Engineer: What catches my eye on this target, ribosome-binding factor A from bacteria, is an isoleucine in a loop, right after a glycine and right before a strand. Here are the sequences.

Target: MSTKTDRFAETILTISSPIILEHIREHGEEFGIVSIVKVDISKDRTYADIYITATTNETVLPKKLAPLADKLRHDIGKQVQTYKIPHIRFKRIKNEAVTRNVQDIINELSKQYGLNETDKE

Starting binder, 88 residues: SALDEFIAKIAKEGPEGAKLAKKAKEVLEKNPELKKKLEALVREIVKRKASEKDRKYLLAVFVAAPQNIDHLKESIRIYLEWKKRKSQ

A model of the two together, with the target as the first chain:
């Protein structure tokens, strides 16, 4: 939304990326290629949603990463001076774009605005 | 170049591959500074004989989030290391 919100999301992405990858490496589970697509910060800064994809076992990946949420929030709070440190949530891109053919991946990610949809699973 | 050949091979793998290849070229035109990074990643993927699925996935994620290429590179290295150990 604002440039400051965009920069904060980039900071969260930068801090979280190596922690997420190290967690995946340590646990030896097969997720294939894991990618962070974006970080979106809610309007009131209560939540930072980290959108992730994987080539294998994507549907369970957010649950697998959920234990990192408090550690990430703590690490972000140590590195960033901000009014409010958001709670971290891991989310999948809707329509399971990564588990579908390439065309579906392109179409879904190009829309990019599923974030304003109701949070229904 | 290695990148051009990589994209061309994907373009020949059906209409979805052709669309992906076209979009990748458009992203590279808008972000020329990313070309060398993507080329280096492509060379590593080809050297390690990544599957057709993994190659298409790599390009699709690059198209969707080109500024996250360093994260993508590291994720691929971790996956390929795990795959190598499993095959031994």
């Amino acid at each position: 939304m604002s440039t400051k919100t965009d920069r904060f999301a980039e900071t969260i992405l930068t801090i979280s990326s190596p922690i997420i990858l190290e967690h995946i490496r340590e646990h030896g589970e097969e997720f294939g290629i894991v990618s962070i697509v974006k970080v979106d910060i809610s309007k009131d800064r209560t939540y930072a949603d980290i959108y992730i994809t994987a080539t294998t076992n994507e549907t369970v990946l957010p649950k697998k990463l959920a234990p990192l949420a408090d550690k990430l929030r703590h690490d972000i709070g140590k590195q960033v001076q901000t009014y409010k440190i958001p709670h971290i949530r891991f989310k999948r891109i809707k329509n399971e774009a990564v588990t579908r053919n390439v065309q579906d991946i392109i179409n879904e990610l190009s829309k990019q605005y599923g974030l304003n949809e109701t949070d229904k699973e | 170049s290695a990148l051009d050949e990589f994209i061309a091979k994907i373009a020949k793998e059906g209409p979805e591959g052709a669309k992906l290849a076209k979009k990748a070229k458009e992203v590279l035109e808008k972000n020329p500074e990313l070309k060398k990074k993507l080329e280096a990643l492509v060379r590593e993927i080809v050297k390690r004989k990544a599957s057709e699925k993994d190659r298409k996935y790599l390009l699709a994620v690059f198209v969707a989030a080109p500024q996250n290429i360093d994260h993508l590179k590291e994720s691929i290295r971790i996956y390929l290391e795990w795959k190598k150990r499993k095959s031994q």

Analyst: That is Ile33. Beyond it runs the strand Val34 to Val37, with Thr53 to Thr55 also in the site. Helix residues such as Leu21 and Val102 add more greasy surface, while Glu26, Glu29, Arg25 and Arg100 bring charge. Everything we discuss is computed, not measured: models generate the complexes, and the binding effects are predicted by scoring those interfaces. The starting binder has no predicted placement that can be trusted.

Engineer: The first variant is E16L + L20F + E81Q. Positions 16 and 20 are in the binder's helix 2, and 81 is in helix 5. Two acids go, and a leucine becomes aromatic. How does it fare?

Analyst: It is predicted to bind worse than the starting design, which remains the best design so far. Neither model places these residues reliably, before or after, so the contacts can't say why.

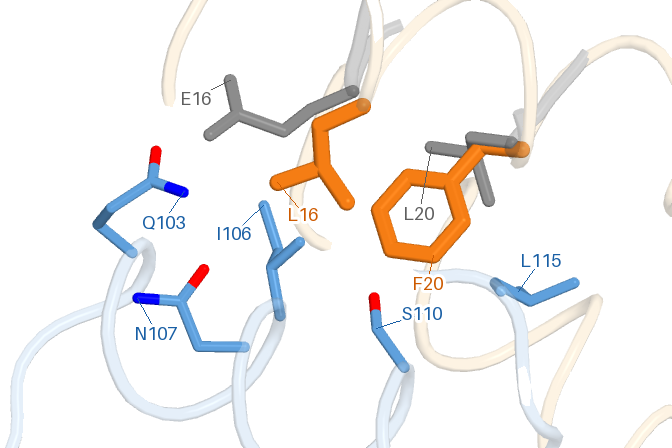
Close-up of E16L and L20F near target residues Ile106, Ser110 and Leu115, with the old side chains in gray, the new ones in orange and the target's residues in blue. These views use one predicted model apiece and draw its polar contacts as dashes; some don't hold up in repeat predictions, and the text doesn't count them.

Engineer: Next, K56Q + I76P on the same starting design. Lys56 is in helix 4 and loses its charge; Ile76 is in helix 5 and becomes proline.

Analyst: By the score, this variant is inferior, and the starting design stands. Again there is no reliable pose on either side. Proline generally disrupts helices, so I76P may be part of the problem, but that is only an inference.

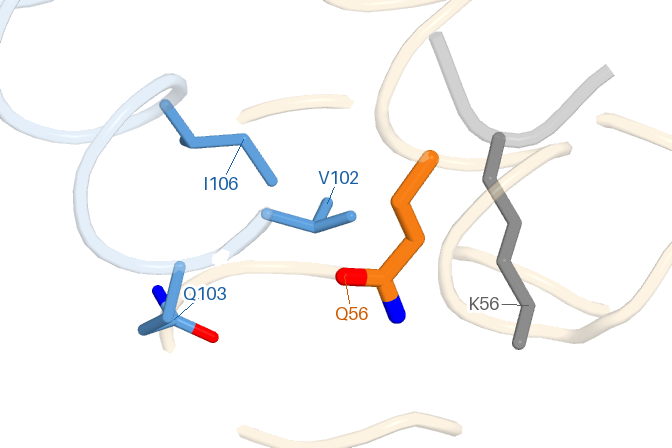
Close-up of K56Q near target residues Val102, Gln103 and Ile106.

Engineer: Then A64I + S75L + E81N, still on the starting design. Ala64 ends helix 4, and Ser75 and Glu81 are in helix 5. Two small residues become bulky and greasy, and an acid becomes neutral.

Analyst: Binding is predicted to diminish, so nothing is carried forward. With no dependable contacts for any of the three, the cause stays open.

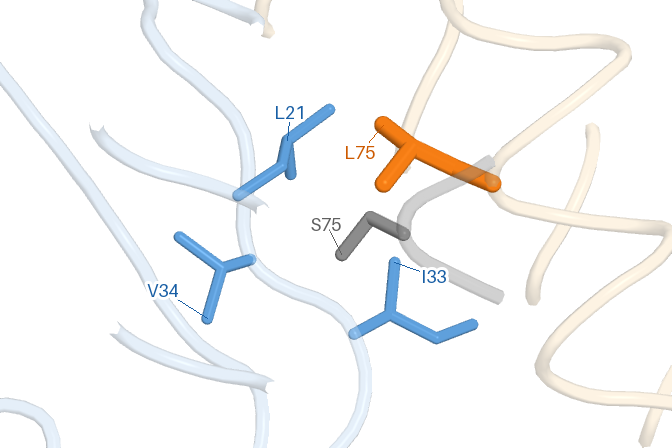
Close-up of S75L near target residues Leu21, Ile33 and Val34.

Engineer: Now Y57F + Q67H + N68T. Tyr57, in helix 4, loses its hydroxyl but keeps its ring. The other two are in the loop between helices 4 and 5.

Analyst: This variant is superior by the score and becomes the best design so far. Phe57 now has a modelled place against the target's Ile33, Thr53, Ala54 and Thr55. Thr68 only grazes Leu13, Ile36 and Val37, and His67 makes no lasting contact. A ring without a polar group probably suits the greasy part of that patch, though the three substitutions arrive together and can't be credited separately.

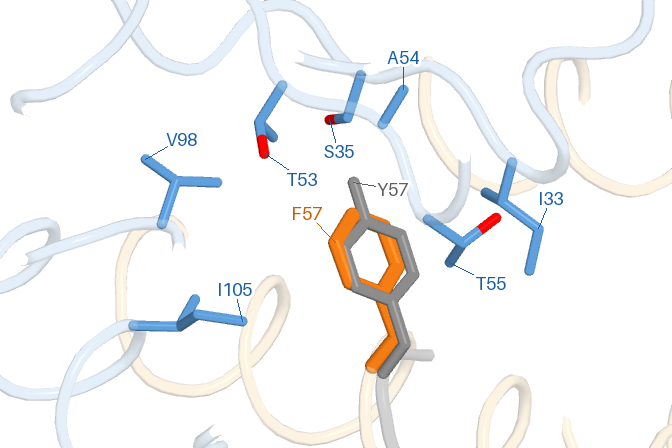
Close-up of Y57F near target residues Ile33, Ser35, Thr53, Ala54 and Thr55.

Engineer: On that design comes K56I + L80F + K83R. Position 56 goes from charged to greasy in helix 4, while in helix 5 a leucine becomes aromatic and a lysine becomes arginine.

Analyst: It is predicted to bind better, and all three substitutions are kept. Oddly, none of these residues holds a steady contact with the target, before or after. What changes is the pose: it shifts, and Phe57 also reaches the target's Ser35. The contacts don't reveal which substitution matters.

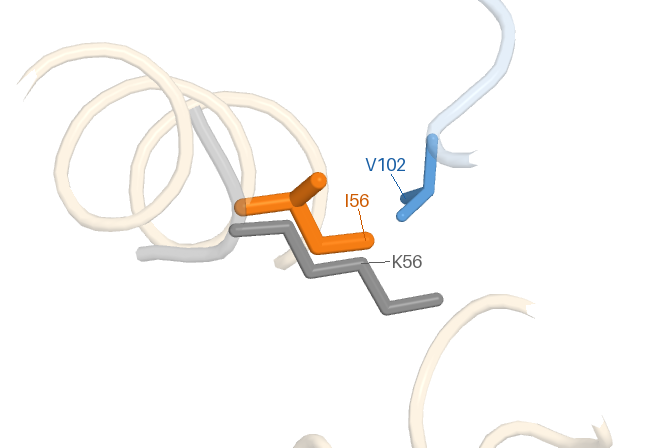
Close-up of K56I near target residue Val102.

Engineer: The next variant is I56L + F57A + K86E. Ile56 makes no steady contact, Phe57 covers Ile33, Ser35 and Thr53 to Thr55, and Lys86, in helix 5, forms a salt bridge with the target's Glu29.

Analyst: It is predicted to bind far worse, and the confident pose is gone. The best design so far is unchanged. Alanine is too small to fill phenylalanine's place, and glutamate would face Glu29 with like charge; either could contribute, but the variant doesn't separate them.

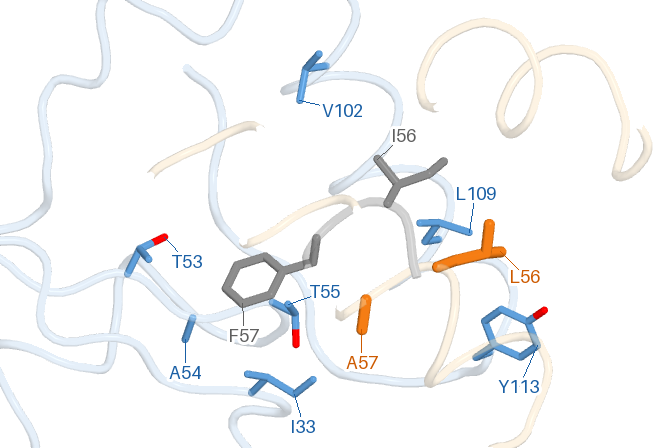
Close-up of F57A and I56L near target residues Ile33, Thr53, Ala54, Thr55 and Leu109.

Engineer: What about R48S + H71R + W82A? Arg48, in helix 3, has no steady contact. In helix 5, His71 packs against Leu13 and Ser17 and hydrogen-bonds to Ser17, and Trp82 lies against Gly28 and Glu29.

Analyst: This one is inferior by the score, and the best design so far holds. Arg71 still packs against Leu13 and Ser17 but loses the hydrogen bond. Ala82 keeps its contacts with Gly28 and Glu29, and Tyr79 gains one with Glu29, while Ala65 lets go of Val37. The lost hydrogen bond may be part of the cost.

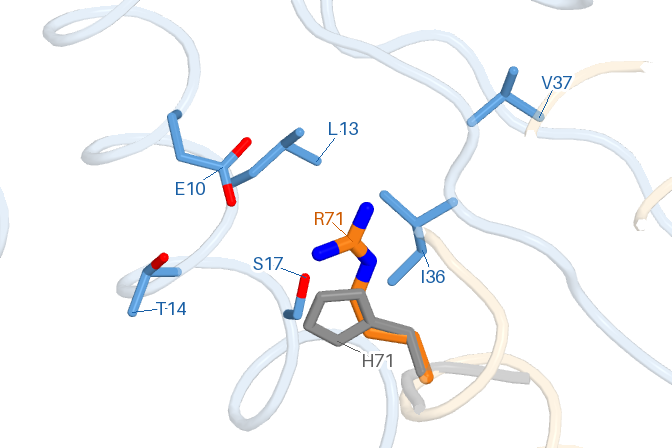
Close-up of H71R near target residues Leu13, Ser17, Ile36 and Val37.

Engineer: Then E16K + F57M + A65K. Glu16 has no steady contact, Phe57 covers its patch around Ile33, and Ala65, in the loop, packs against the target's Val37.

Analyst: Predicted binding diminishes greatly, with no reliable pose left, so the variant is dropped. Methionine is greasy but has no ring, and Lys65 puts a charge where a small residue met a valine. The second change looks the harder to accommodate, though that is an inference.

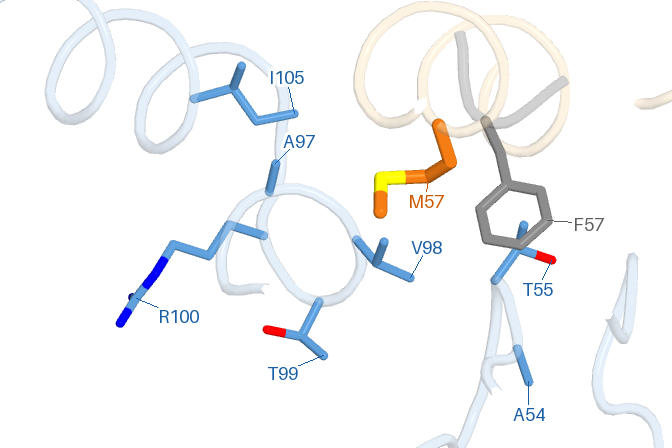
Close-up of F57M near target residues Ala54, Thr55, Thr99 and Ile105.

Engineer: Position 57 again: F57H + S75A. Histidine keeps a ring but is more polar. Ser75, in helix 5, packs against Leu21, and its side chain hydrogen-bonds to the backbone of Val34.

Analyst: The variant is predicted to bind far worse, and its pose can't be trusted. The best design so far stays. Alanine can't make serine's side-chain hydrogen bond, which may hurt, but the effect of the histidine can't be told apart from it.

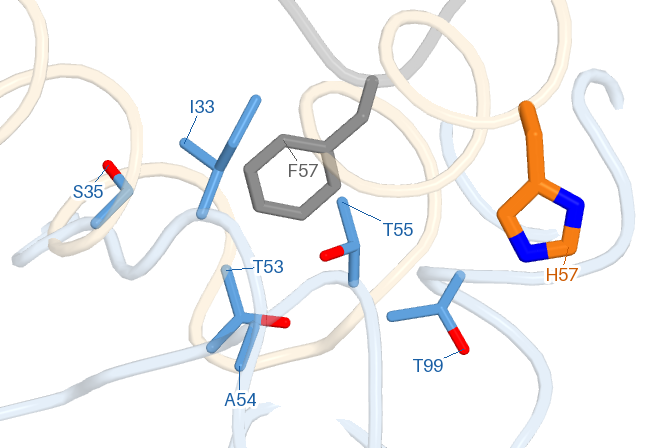
Close-up of F57H near target residues Ile33, Ser35, Thr53, Ala54 and Thr55.

Engineer: Next is K30D + A64P + I78E. Lys30 and Ala64 have no steady contact, while Ile78, in helix 5, packs against the target's Leu21 and Arg25.

Analyst: By the score it is far inferior, and no confident pose survives. The earlier design is kept. Glutamate could attract Arg25, but a charge is a poor match for Leu21, which is one plausible reason among three substitutions.

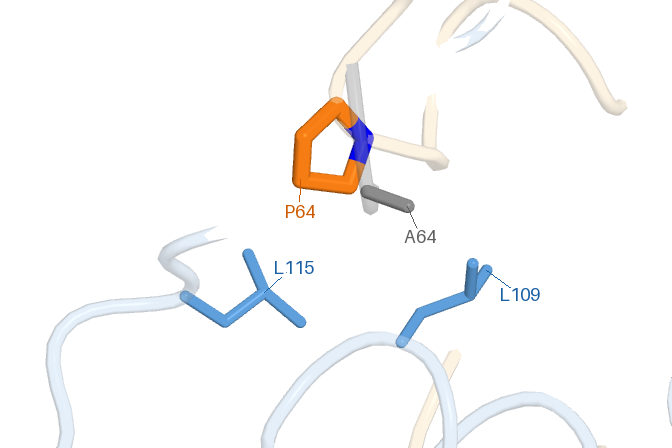
Close-up of A64P near target residues Leu109 and Leu115.

Engineer: And E16V + L72G? Glu16 lacks a steady contact, and Leu72, in helix 5, lightly meets Ile33 and Ser35.

Analyst: Binding is predicted to drop sharply, and the pose is lost with it. Neither substitution is kept. Glycine removes the whole side chain and tends to loosen helices, so L72G could matter more than its light contact suggests.

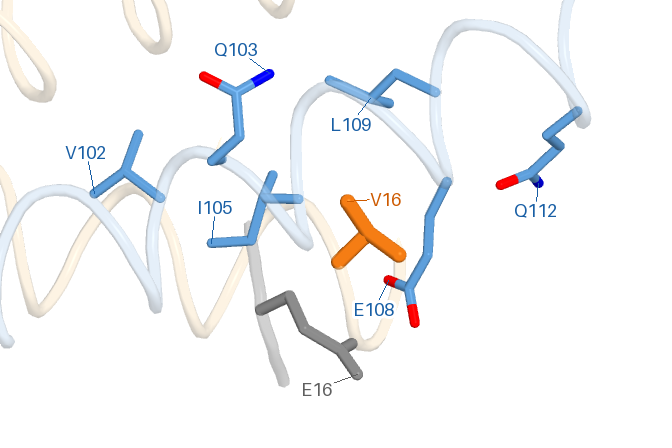
Close-up of E16V near target residues Val102, Ile105, Glu108 and Leu109.

Engineer: Now D54T + S75Y + I78Y. Asp54, in helix 4, packs against Ile33; Ser75 and Ile78 have the contacts we've covered. Two of the new residues are large aromatics.

Analyst: This variant is predicted to bind far worse, again without a dependable pose, and the best design so far carries on. Tyrosine is much larger than serine, so crowding beside Leu21 and Val34 is a fair guess, but only a guess.

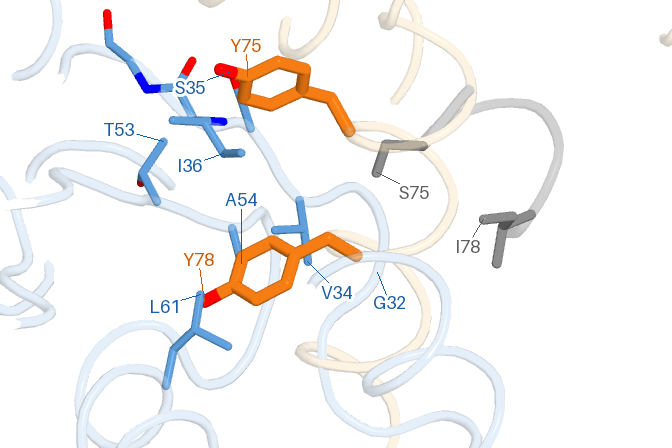
Close-up of I78Y and S75Y near target residues Val34, Ser35, Ile36 and Thr53.

Engineer: Then E16Y + S75F, which puts an aromatic in helix 2 and another at position 75.

Analyst: It is far inferior by the score, with no trustworthy placement, and it is set aside. Phenylalanine is bulky and can't replace serine's side-chain hydrogen bond to Val34's backbone. That may explain some of the loss, but E16Y came with it.

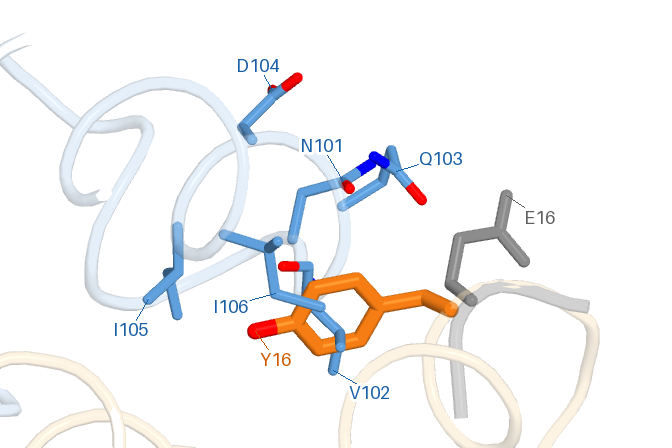
Close-up of E16Y near target residues Asn101, Val102, Ile105 and Ile106.

Engineer: What does V63T + L72P + E74R do? Val63, in helix 4, has no steady contact, Leu72 has its light one, and Glu74, in helix 5, packs against Leu21.

Analyst: Predicted binding diminishes severely and the confident pose disappears, so the previous design remains the reference. Proline within helix 5 is the likeliest culprit, since it tends to break helices, but the variant doesn't prove it.

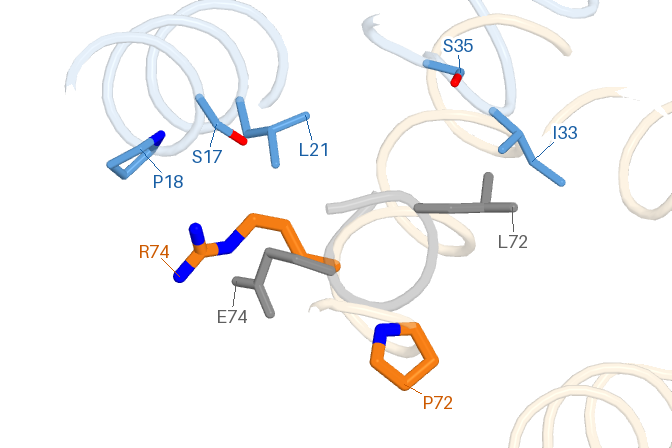
Close-up of E74R and L72P near target residues Ser17, Leu21, Ile33 and Ser35.

Engineer: Next, E16A + K30I + L72F. Two charged residues in helix 2 become greasy, and Leu72 gives way to a larger aromatic.

Analyst: The model expects far worse binding and offers no reliable pose. Nothing changes in the best design so far. Positions 16 and 30 had no steady contact and Leu72 only a light one, so the contacts don't account for so large a drop.

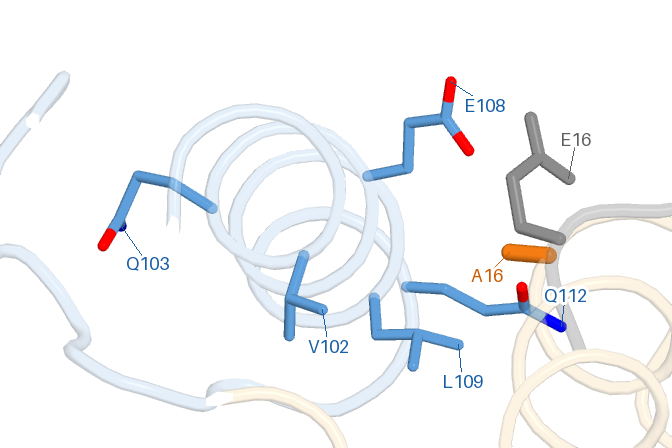
Close-up of E16A near target residues Val102, Glu108, Leu109 and Gln112.

Engineer: And E52M + A64T? Both are in helix 4, and neither original residue has a steady contact. An acid becomes greasy, and alanine becomes slightly larger and more polar.

Analyst: This variant is far superior by the score and becomes the new best. Thr64 now packs against the target's Val102, while Met52 still makes no steady contact. Elsewhere, Tyr79 gains Gly28, Trp82 gains Glu26, and Arg85 forms a salt bridge with Glu26. The extra contacts fit the gain, but can't be assigned to one substitution.

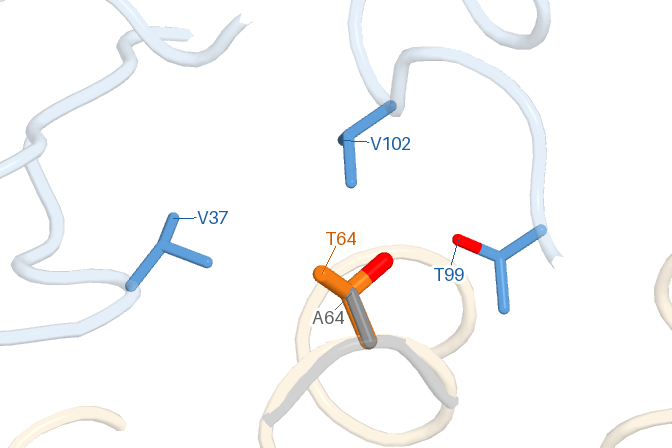
Close-up of A64T near target residues Val37, Thr99 and Val102.

Engineer: So which design ends up best?

Analyst: That last one. It is predicted to bind far better than the starting design, with a confident modelled interface, though whether it binds in reality is unknown.

Final binder: SALDEFIAKIAKEGPEGAKLAKKAKEVLEKNPELKKKLEALVREIVKRKASMKDRIFLLAVFVTAPHTIDHLKESIRIYFEWRKRKSQ

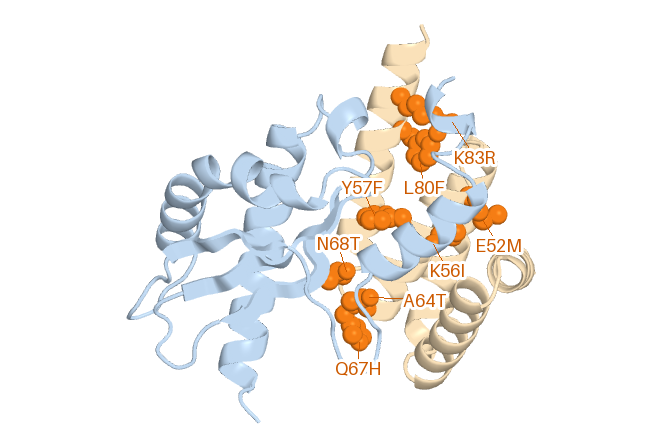
The whole final complex, with the target in pale blue, the binder in pale orange and the side chains that differ from the start as orange spheres.

Engineer: What does this target want from a binder?

Analyst: The predictions favor a greasy aromatic at position 57. Phe57 covers Ile33, Ser35, Thr53 to Thr55 and Ile106, and variants with alanine, methionine or histidine there all fall far behind, though always alongside other substitutions. Nearby, Thr64 and Ala60 meet Val102, Ile56 meets Leu109, and small Ala65 fits against Val37.

Helix 5 carries the other half. Position 75 favors a small serine that hydrogen-bonds to Val34's backbone; leucine, alanine, tyrosine and phenylalanine all appear in losing variants. His71 hydrogen-bonds to Ser17 and to the backbone of Ile36. Greasy Ile78 suits Leu21 and Arg25, and Leu72 is best left alone. Tyr79 and Trp82 cover the stretch around Gly28, where Arg85 pairs with Glu26.

Avoid proline or glycine in helix 5, bulk at position 75, and negative charge facing Glu26 and Glu29. Be wary of adding positive charge near Arg25 and Arg100, where Arg85 and Lys19 already sit close. Keep Glu16 too: all five replacements tried there lose, but never alone, so that lesson is tentative.